Researcher: A tyrosine on the last helix of the target, a VRR-NUC domain-containing protein from Phascolarctobacterium faecium, marks the site for this 65-residue minibinder.

Target: MERTEKDVERYLCKRVKELGGKAYKFVSPGNAGVPDRVIIIPVQTDLGIGLTYFAEVKKPGELPRPLQKVVMRQMAHKGANVFTVATYEDVDDACEDMKKDRRDIEVAVRYAEKRGVL

Starting binder: RRLSDEEAAFLRVSGYLLSALAARFGDVADRFFRIVSAARDEAEALDRAERFLRETFRRMGIRLR

Backbone model:
């Protein structure tokens, strides 16, 4: 059975939940081309900071449409973390990247405290 | 010299820490990246990033308990 966009999205939500995060449906009325999901990943520090990502979900073999690409590039330019997934492998790779981001922040905060930066 | 894993992690996320904690955008972030990217090597980049963030966070009263 071929995987659908819904299958990939469901898998993304599952894997994000396994990281302790949540993937909310993202809707911006009147703003076509925004990504499908906003993902929040907790970061265990005393600073009250966390990681936010926006994910565009496609079925295997599909790419974002031109408007979606423009919107996502604009969001990324403004500092948003934006990515596209179209397969379960893409989802797994994105989750590994998010885990690395979280670990880097947690390590860096401890280092910053040790060095008197924070 | 070669950076330790924690030094490399700090350097990699230094811009994120500036943005997330100092709530500054535009010219402050541009200045940070210009100063750090002008470094000759990673050890100098780390030193520049640490000094910039230390002064910025100190000025803004941002610190861990």
């Amino acid at each position: 059975m071929e995987r659908t966009e819904k299958d990939v999205e469901r898998y993304l939500c599952k894997r994000v939940k396994e990281l302790g995060g949540k993937a909310y449906k993202f809707v911006s009325p009147g703003n076509a081309g925004v990504p499908d999901r906003v993902i929040i990943i907790p970061v265990q520090t005393d600073l009250g900071i966390g990681l936010t990502y926006f994910a565009e979900v496609k079925k295997p073999g599909e790419l974002p449409r031109p408007l979606q690409k423009v919107v996502m590039r604009q969001m990324a330019h403004k500092g948003a973390n934006v990515f596209t997934v179209a397969t379960y492998e893409d989802v797994d790779d994105a989750c590994e990247d998010m885990k690395k981001d979280r670990r880097d922040i947690e390590v860096a905060v401890r280092y910053a405290e040790k060095r008197g930066v924070l | 010299r070669r950076l330790s894993d924690e030094e490399a992690a700090f350097l990699r996320v230094s811009g994120y820490l500036l943005s997330a904690l100092a709530a500054r955008f535009g010219d402050v972030a541009d200045r940070f990246f210009r100063i750090v990217s002008a470094a000759r090597d990673e050890a100098e980049a780390l030193d520049r990033a640490e000094r910039f963030l230390r002064e910025t966070f100190r000025r803004m009263g941002i610190r861990l308990r």

Modeller: That is target Tyr111, which meets the binder's first and third helices. All structures here are computed, so every binding effect is a prediction, not a measurement.

Researcher: What happens to binding when the binder carries L21D and L53I?

Modeller: It probably deteriorates sharply, and no reliable pose emerges. Binder Leu21, in helix 1, rests against target Leu47 and Leu118, while Leu53, in helix 3, grazes target Val117. Aspartate plausibly suits that greasy patch poorly, though neither substitution is isolated.

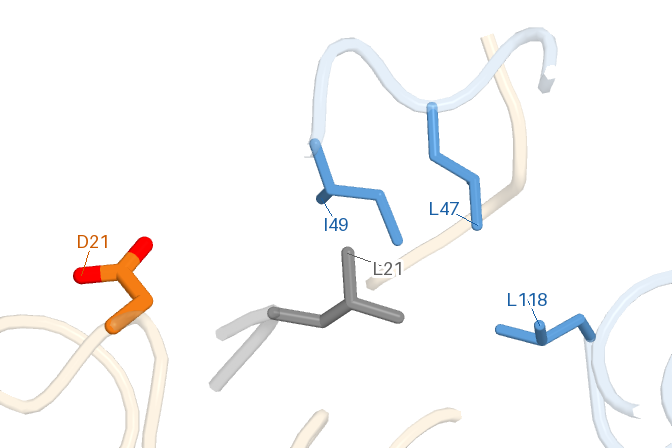
L21D overlaid on the earlier pose near target Leu47, Ile49 and Leu118, with the old side chain gray, the new orange and target residues blue. In every panel, a dashed line is a polar contact in that particular model; the text follows the consensus of the predictions, so the two can differ.

Researcher: Do E7Q and E50L make it a weaker binder?

Modeller: Yes, far weaker in prediction, with no dependable placement. Both binder glutamates touch target Tyr111. Glu50 also hydrogen-bonds to it and forms a salt bridge with target Arg115, and leucine can do neither.

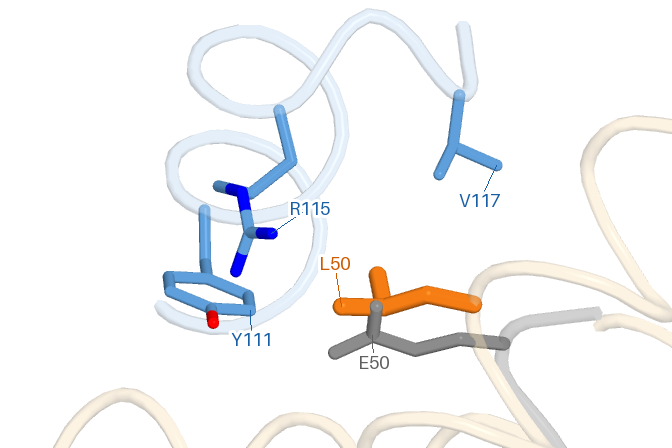
E50L with target Tyr111, Arg115 and Val117.

Researcher: What is expected of E7W and L21M relative to the running best?

Modeller: Binding is likely much impaired, and the pose is uncertain. Tryptophan may crowd target Tyr111, or flexible methionine may fit the target's leucines less snugly.

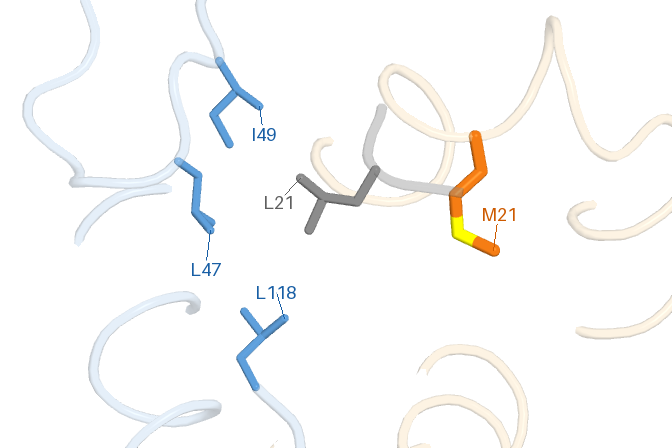
L21M overlaid on the earlier pose near target Leu47, Ile49 and Leu118.

Researcher: If L21M and R63N were the only differences, would binding remain the same?

Modeller: No, it is predicted to fall steeply, without a credible pose. Arg63, in the binder's tail, only brushes target Leu118. Suspicion falls on the recurring L21M, but it again has a companion.

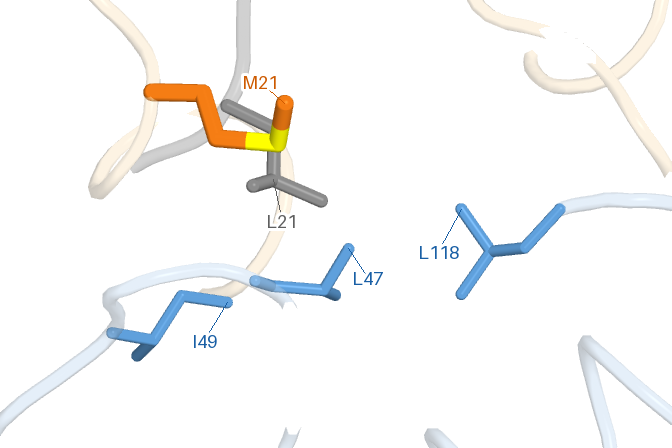
L21M with target Leu47, Ile49 and Leu118.

Researcher: What happens with V13Y and Y16F?

Modeller: Binding probably stays level, so the start remains the running best. In helix 1, Tyr13 keeps valine's contacts with target Asp104 and Ile105. Phe16 still meets Ile105 but trades a hydrogen bond to the target's Gly50 backbone for packing against its Ile49 and Leu51. Elsewhere, binder Leu21 loses target Leu118 and binder Glu50 loses target Val117, perhaps offsetting any gain.

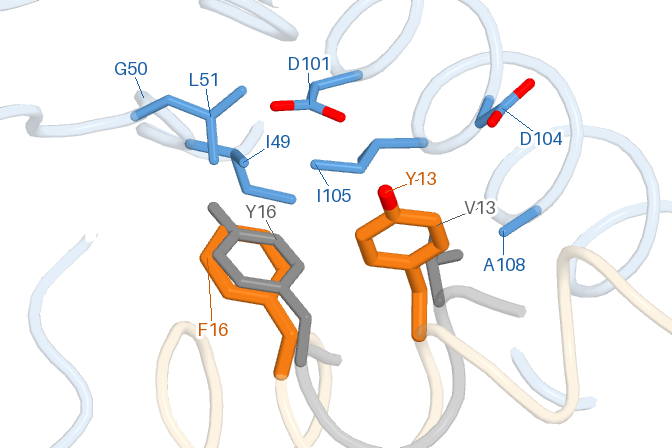
V13Y and Y16F with target Ile49, Gly50, Leu51, Asp104 and Ile105.

Researcher: Do E7K and L17V weaken binding?

Modeller: Yes, severely in the prediction, which settles on no pose. Lysine reverses a charge beside target Tyr111, near the target's Lys114 and Arg115. Valine shortens a helix 1 side chain that only just reaches target Ile49, Ala108 and Val109. Either could matter.

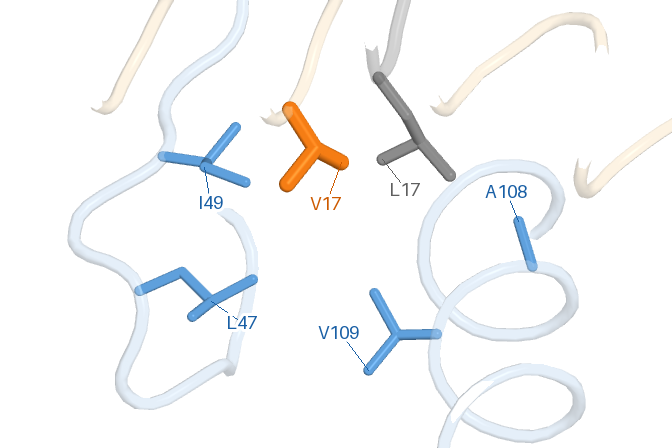
L17V with target Leu47, Ile49, Ala108 and Val109.

Researcher: How should Y16F with S19A compare with the running best?

Modeller: Binding is likely improved, and both substitutions carry forward. Binder Phe16 gives up the bond to target Gly50 and lies against target Ile49 as well as Ile105, hydrophobic neighbours that may prefer a ring without a hydroxyl. Binder position 19 has no persistent contact either way, but alanine could stabilize helix 1.

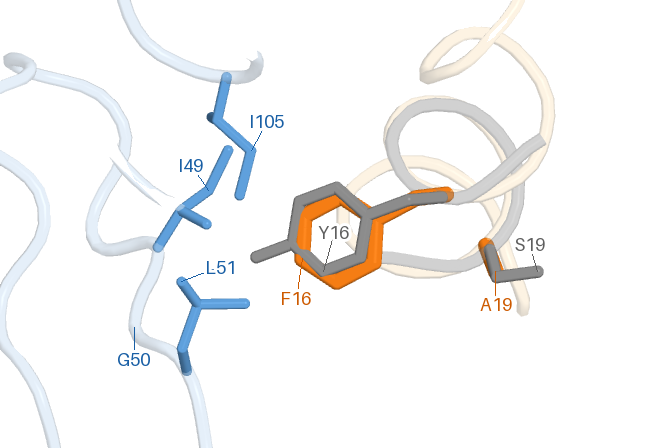
Y16F and S19A with target Ile49, Gly50, Leu51 and Ile105.

Researcher: With only F16M and R63Y changed, would binding hold steady?

Modeller: No, a large decrease is expected, with no trustworthy pose. Methionine removes the flat ring against target Ile49 and Ile105, while tyrosine puts a rigid ring near target Leu118. Their effects cannot be separated.

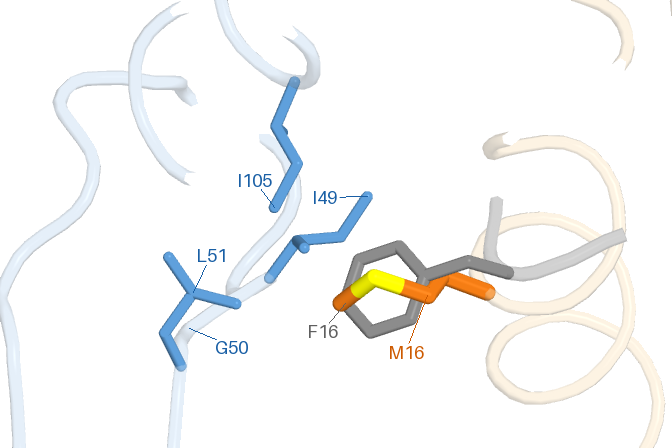
F16M with target Ile49, Gly50, Leu51 and Ile105.

Researcher: What happens when the mutant carries F16L and L64E?

Modeller: Binding probably deteriorates. Binder Leu16 keeps target Ile105 but loses Ile49. In the tail, Leu64 nestles against target Asp46, Leu47, Glu113 and Leu118, with a backbone hydrogen bond to the last. Glu64 holds none of these, possibly repelled by the acids, although binder Arg63 now leans on Leu118.

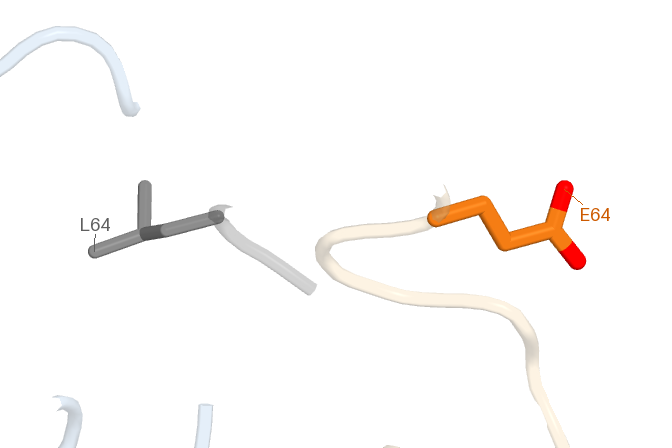
L64E, with the old binder overlaid on the new pose and no target residue close enough to draw.

Researcher: Do E6Y and E7F make a weaker binder?

Modeller: Yes, a much weaker one as modelled, with its placement unresolved. Both binder glutamates lie against target Tyr111, and Glu6 pairs with target Lys114. Aromatic rings cannot supply that salt bridge.

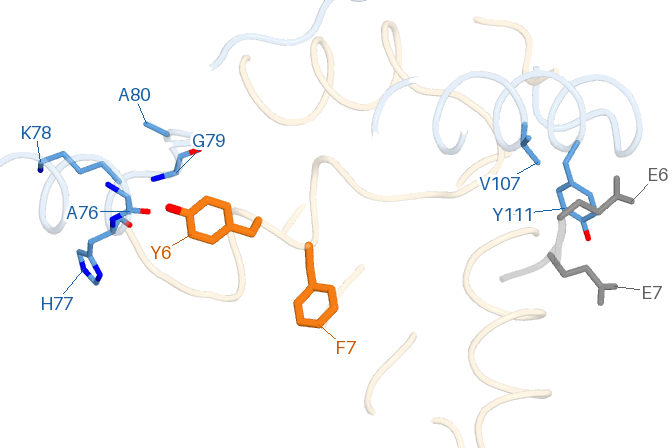
E6Y and E7F overlaid on the earlier pose, with target His77, Lys78, Val107 and Tyr111.

Researcher: What is the expected outcome of A9I and R63S?

Modeller: Likely better binding, making this mutant the running best. In helix 1, Ala9 touches only target Val107, whereas the larger isoleucine also reaches Asp104. Binder Ser63 replaces a glancing contact with a hydrogen bond to the target's Leu118 backbone. Either or both may help.

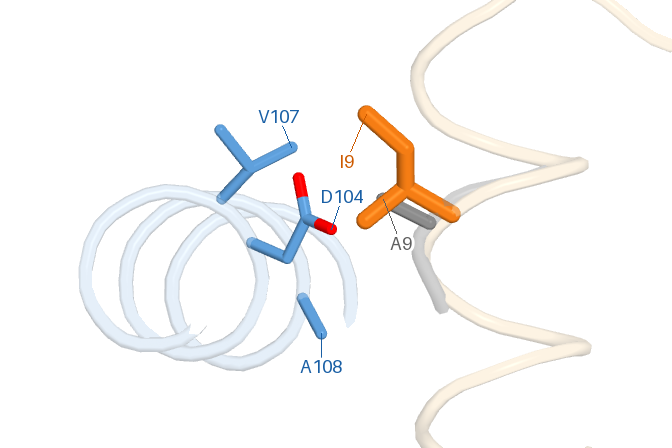
A9I with target Asp104, Val107 and Ala108.

Researcher: Would binding stay the same with just I9Y and V13N?

Modeller: No, predicted binding drops greatly, leaving no convincing pose. Binder Ile9 and Val13 together cover target Asp104, Ile105, Val107 and Ala108. Tyrosine may be too bulky at 9, and asparagine too polar for this mostly hydrophobic surface.

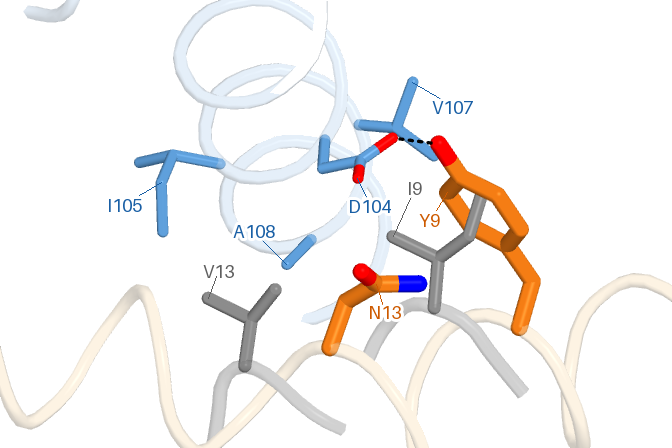
I9Y and V13N with target Asp104, Ile105, Val107 and Ala108.

Researcher: What becomes of binding with F16W and E50R?

Modeller: It probably deteriorates badly, and the pose is unreliable. Tryptophan may overfill binder Phe16's place among target Ile49, Leu51 and Ile105. Arginine replaces the salt-bridge partner of target Arg115 with a like charge.

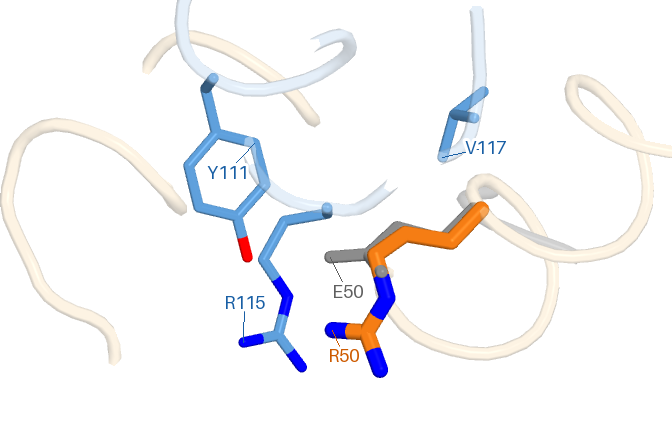
E50R with target Tyr111, Arg115 and Val117.

Researcher: Is binding weaker with E7F and R65K?

Modeller: Yes, far weaker by prediction, with no firm placement. Binder Arg65 only skims target Leu118, and lysine keeps its charge, so losing binder Glu7 beside target Tyr111 seems the likelier cause.

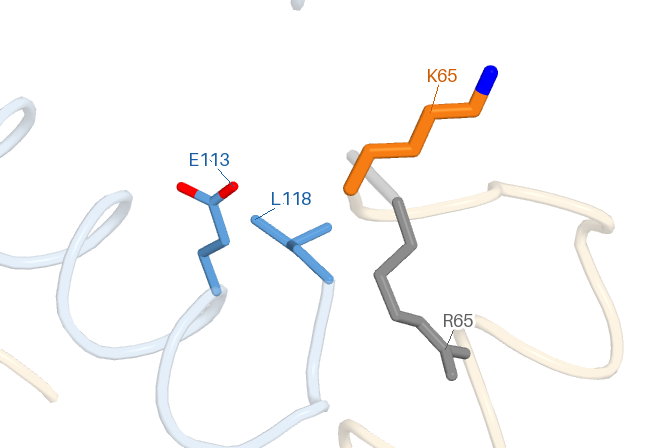
R65K overlaid on the earlier pose, with target Glu113 and Leu118.

Researcher: How are E6R and R65H expected to fare against the running best?

Modeller: Binding is likely heavily impaired, with no clear pose. Binder Arg6 would forfeit the salt bridge to target Lys114 and might repel it. Histidine alters only a marginal contact with target Leu118, though it could contribute.

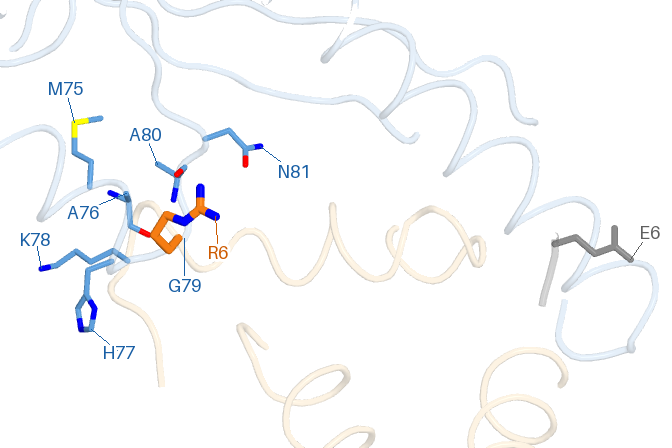
E6R overlaid on the earlier pose, with target Met75 through Asn81.

Researcher: If V13L and A43V were the only differences, would binding remain the same?

Modeller: No, it is predicted to increase, and both are kept. Binder Leu13 meets target Asp104, Ile105 and Ala108 just as valine does, and position 43, in helix 3, has no lasting contact before or after. Leucine may fill the space better, but the contacts do not explain the gain.

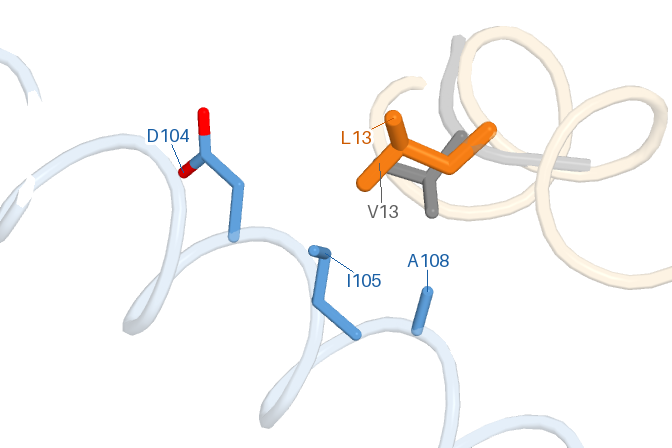
V13L with target Asp104, Ile105 and Ala108.

Researcher: Which design is best overall?

Modeller: The one carrying A9I, V13L, Y16F, S19A, A43V and R63S. Its interface is confidently modelled, and its predicted binding is far better than the start's.

Final binder: RRLSDEEAIFLRLSGFLLAALAARFGDVADRFFRIVSAARDEVEALDRAERFLRETFRRMGISLR

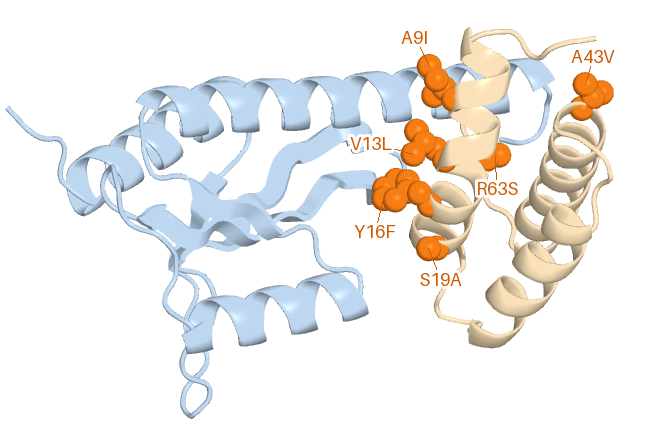
The final complex, target pale blue and binder pale orange, with side chains that differ from the start as orange spheres.

Researcher: What does this target want from a binder?

Modeller: The predictions favor a hydrophobic face on helix 1: Ile9 and Leu13 over the target's Asp104 to Ala108 stretch, Phe10 against target Tyr111, Phe16 among target Ile49, Leu51 and Ile105, and Leu21 on target Leu47 and Ile49. Binder Phe57 and Leu64 hold the target's hydrophobic end around Leu118.

Around that core, they favor binder glutamates at 6, 7 and 50 beside target Tyr111, with Glu6 and Glu50 pairing with target Lys114 and Arg115. Binder Arg12 pairs with target Asp104, and binder Arg54 bonds to the target's Arg115 backbone.

They argue against replacing those glutamates or Leu21, putting polar side chains at 13 or 64, or exchanging Phe16 for methionine, leucine or tryptophan. Because every mutant carries two substitutions, each preference at a single position remains an inference.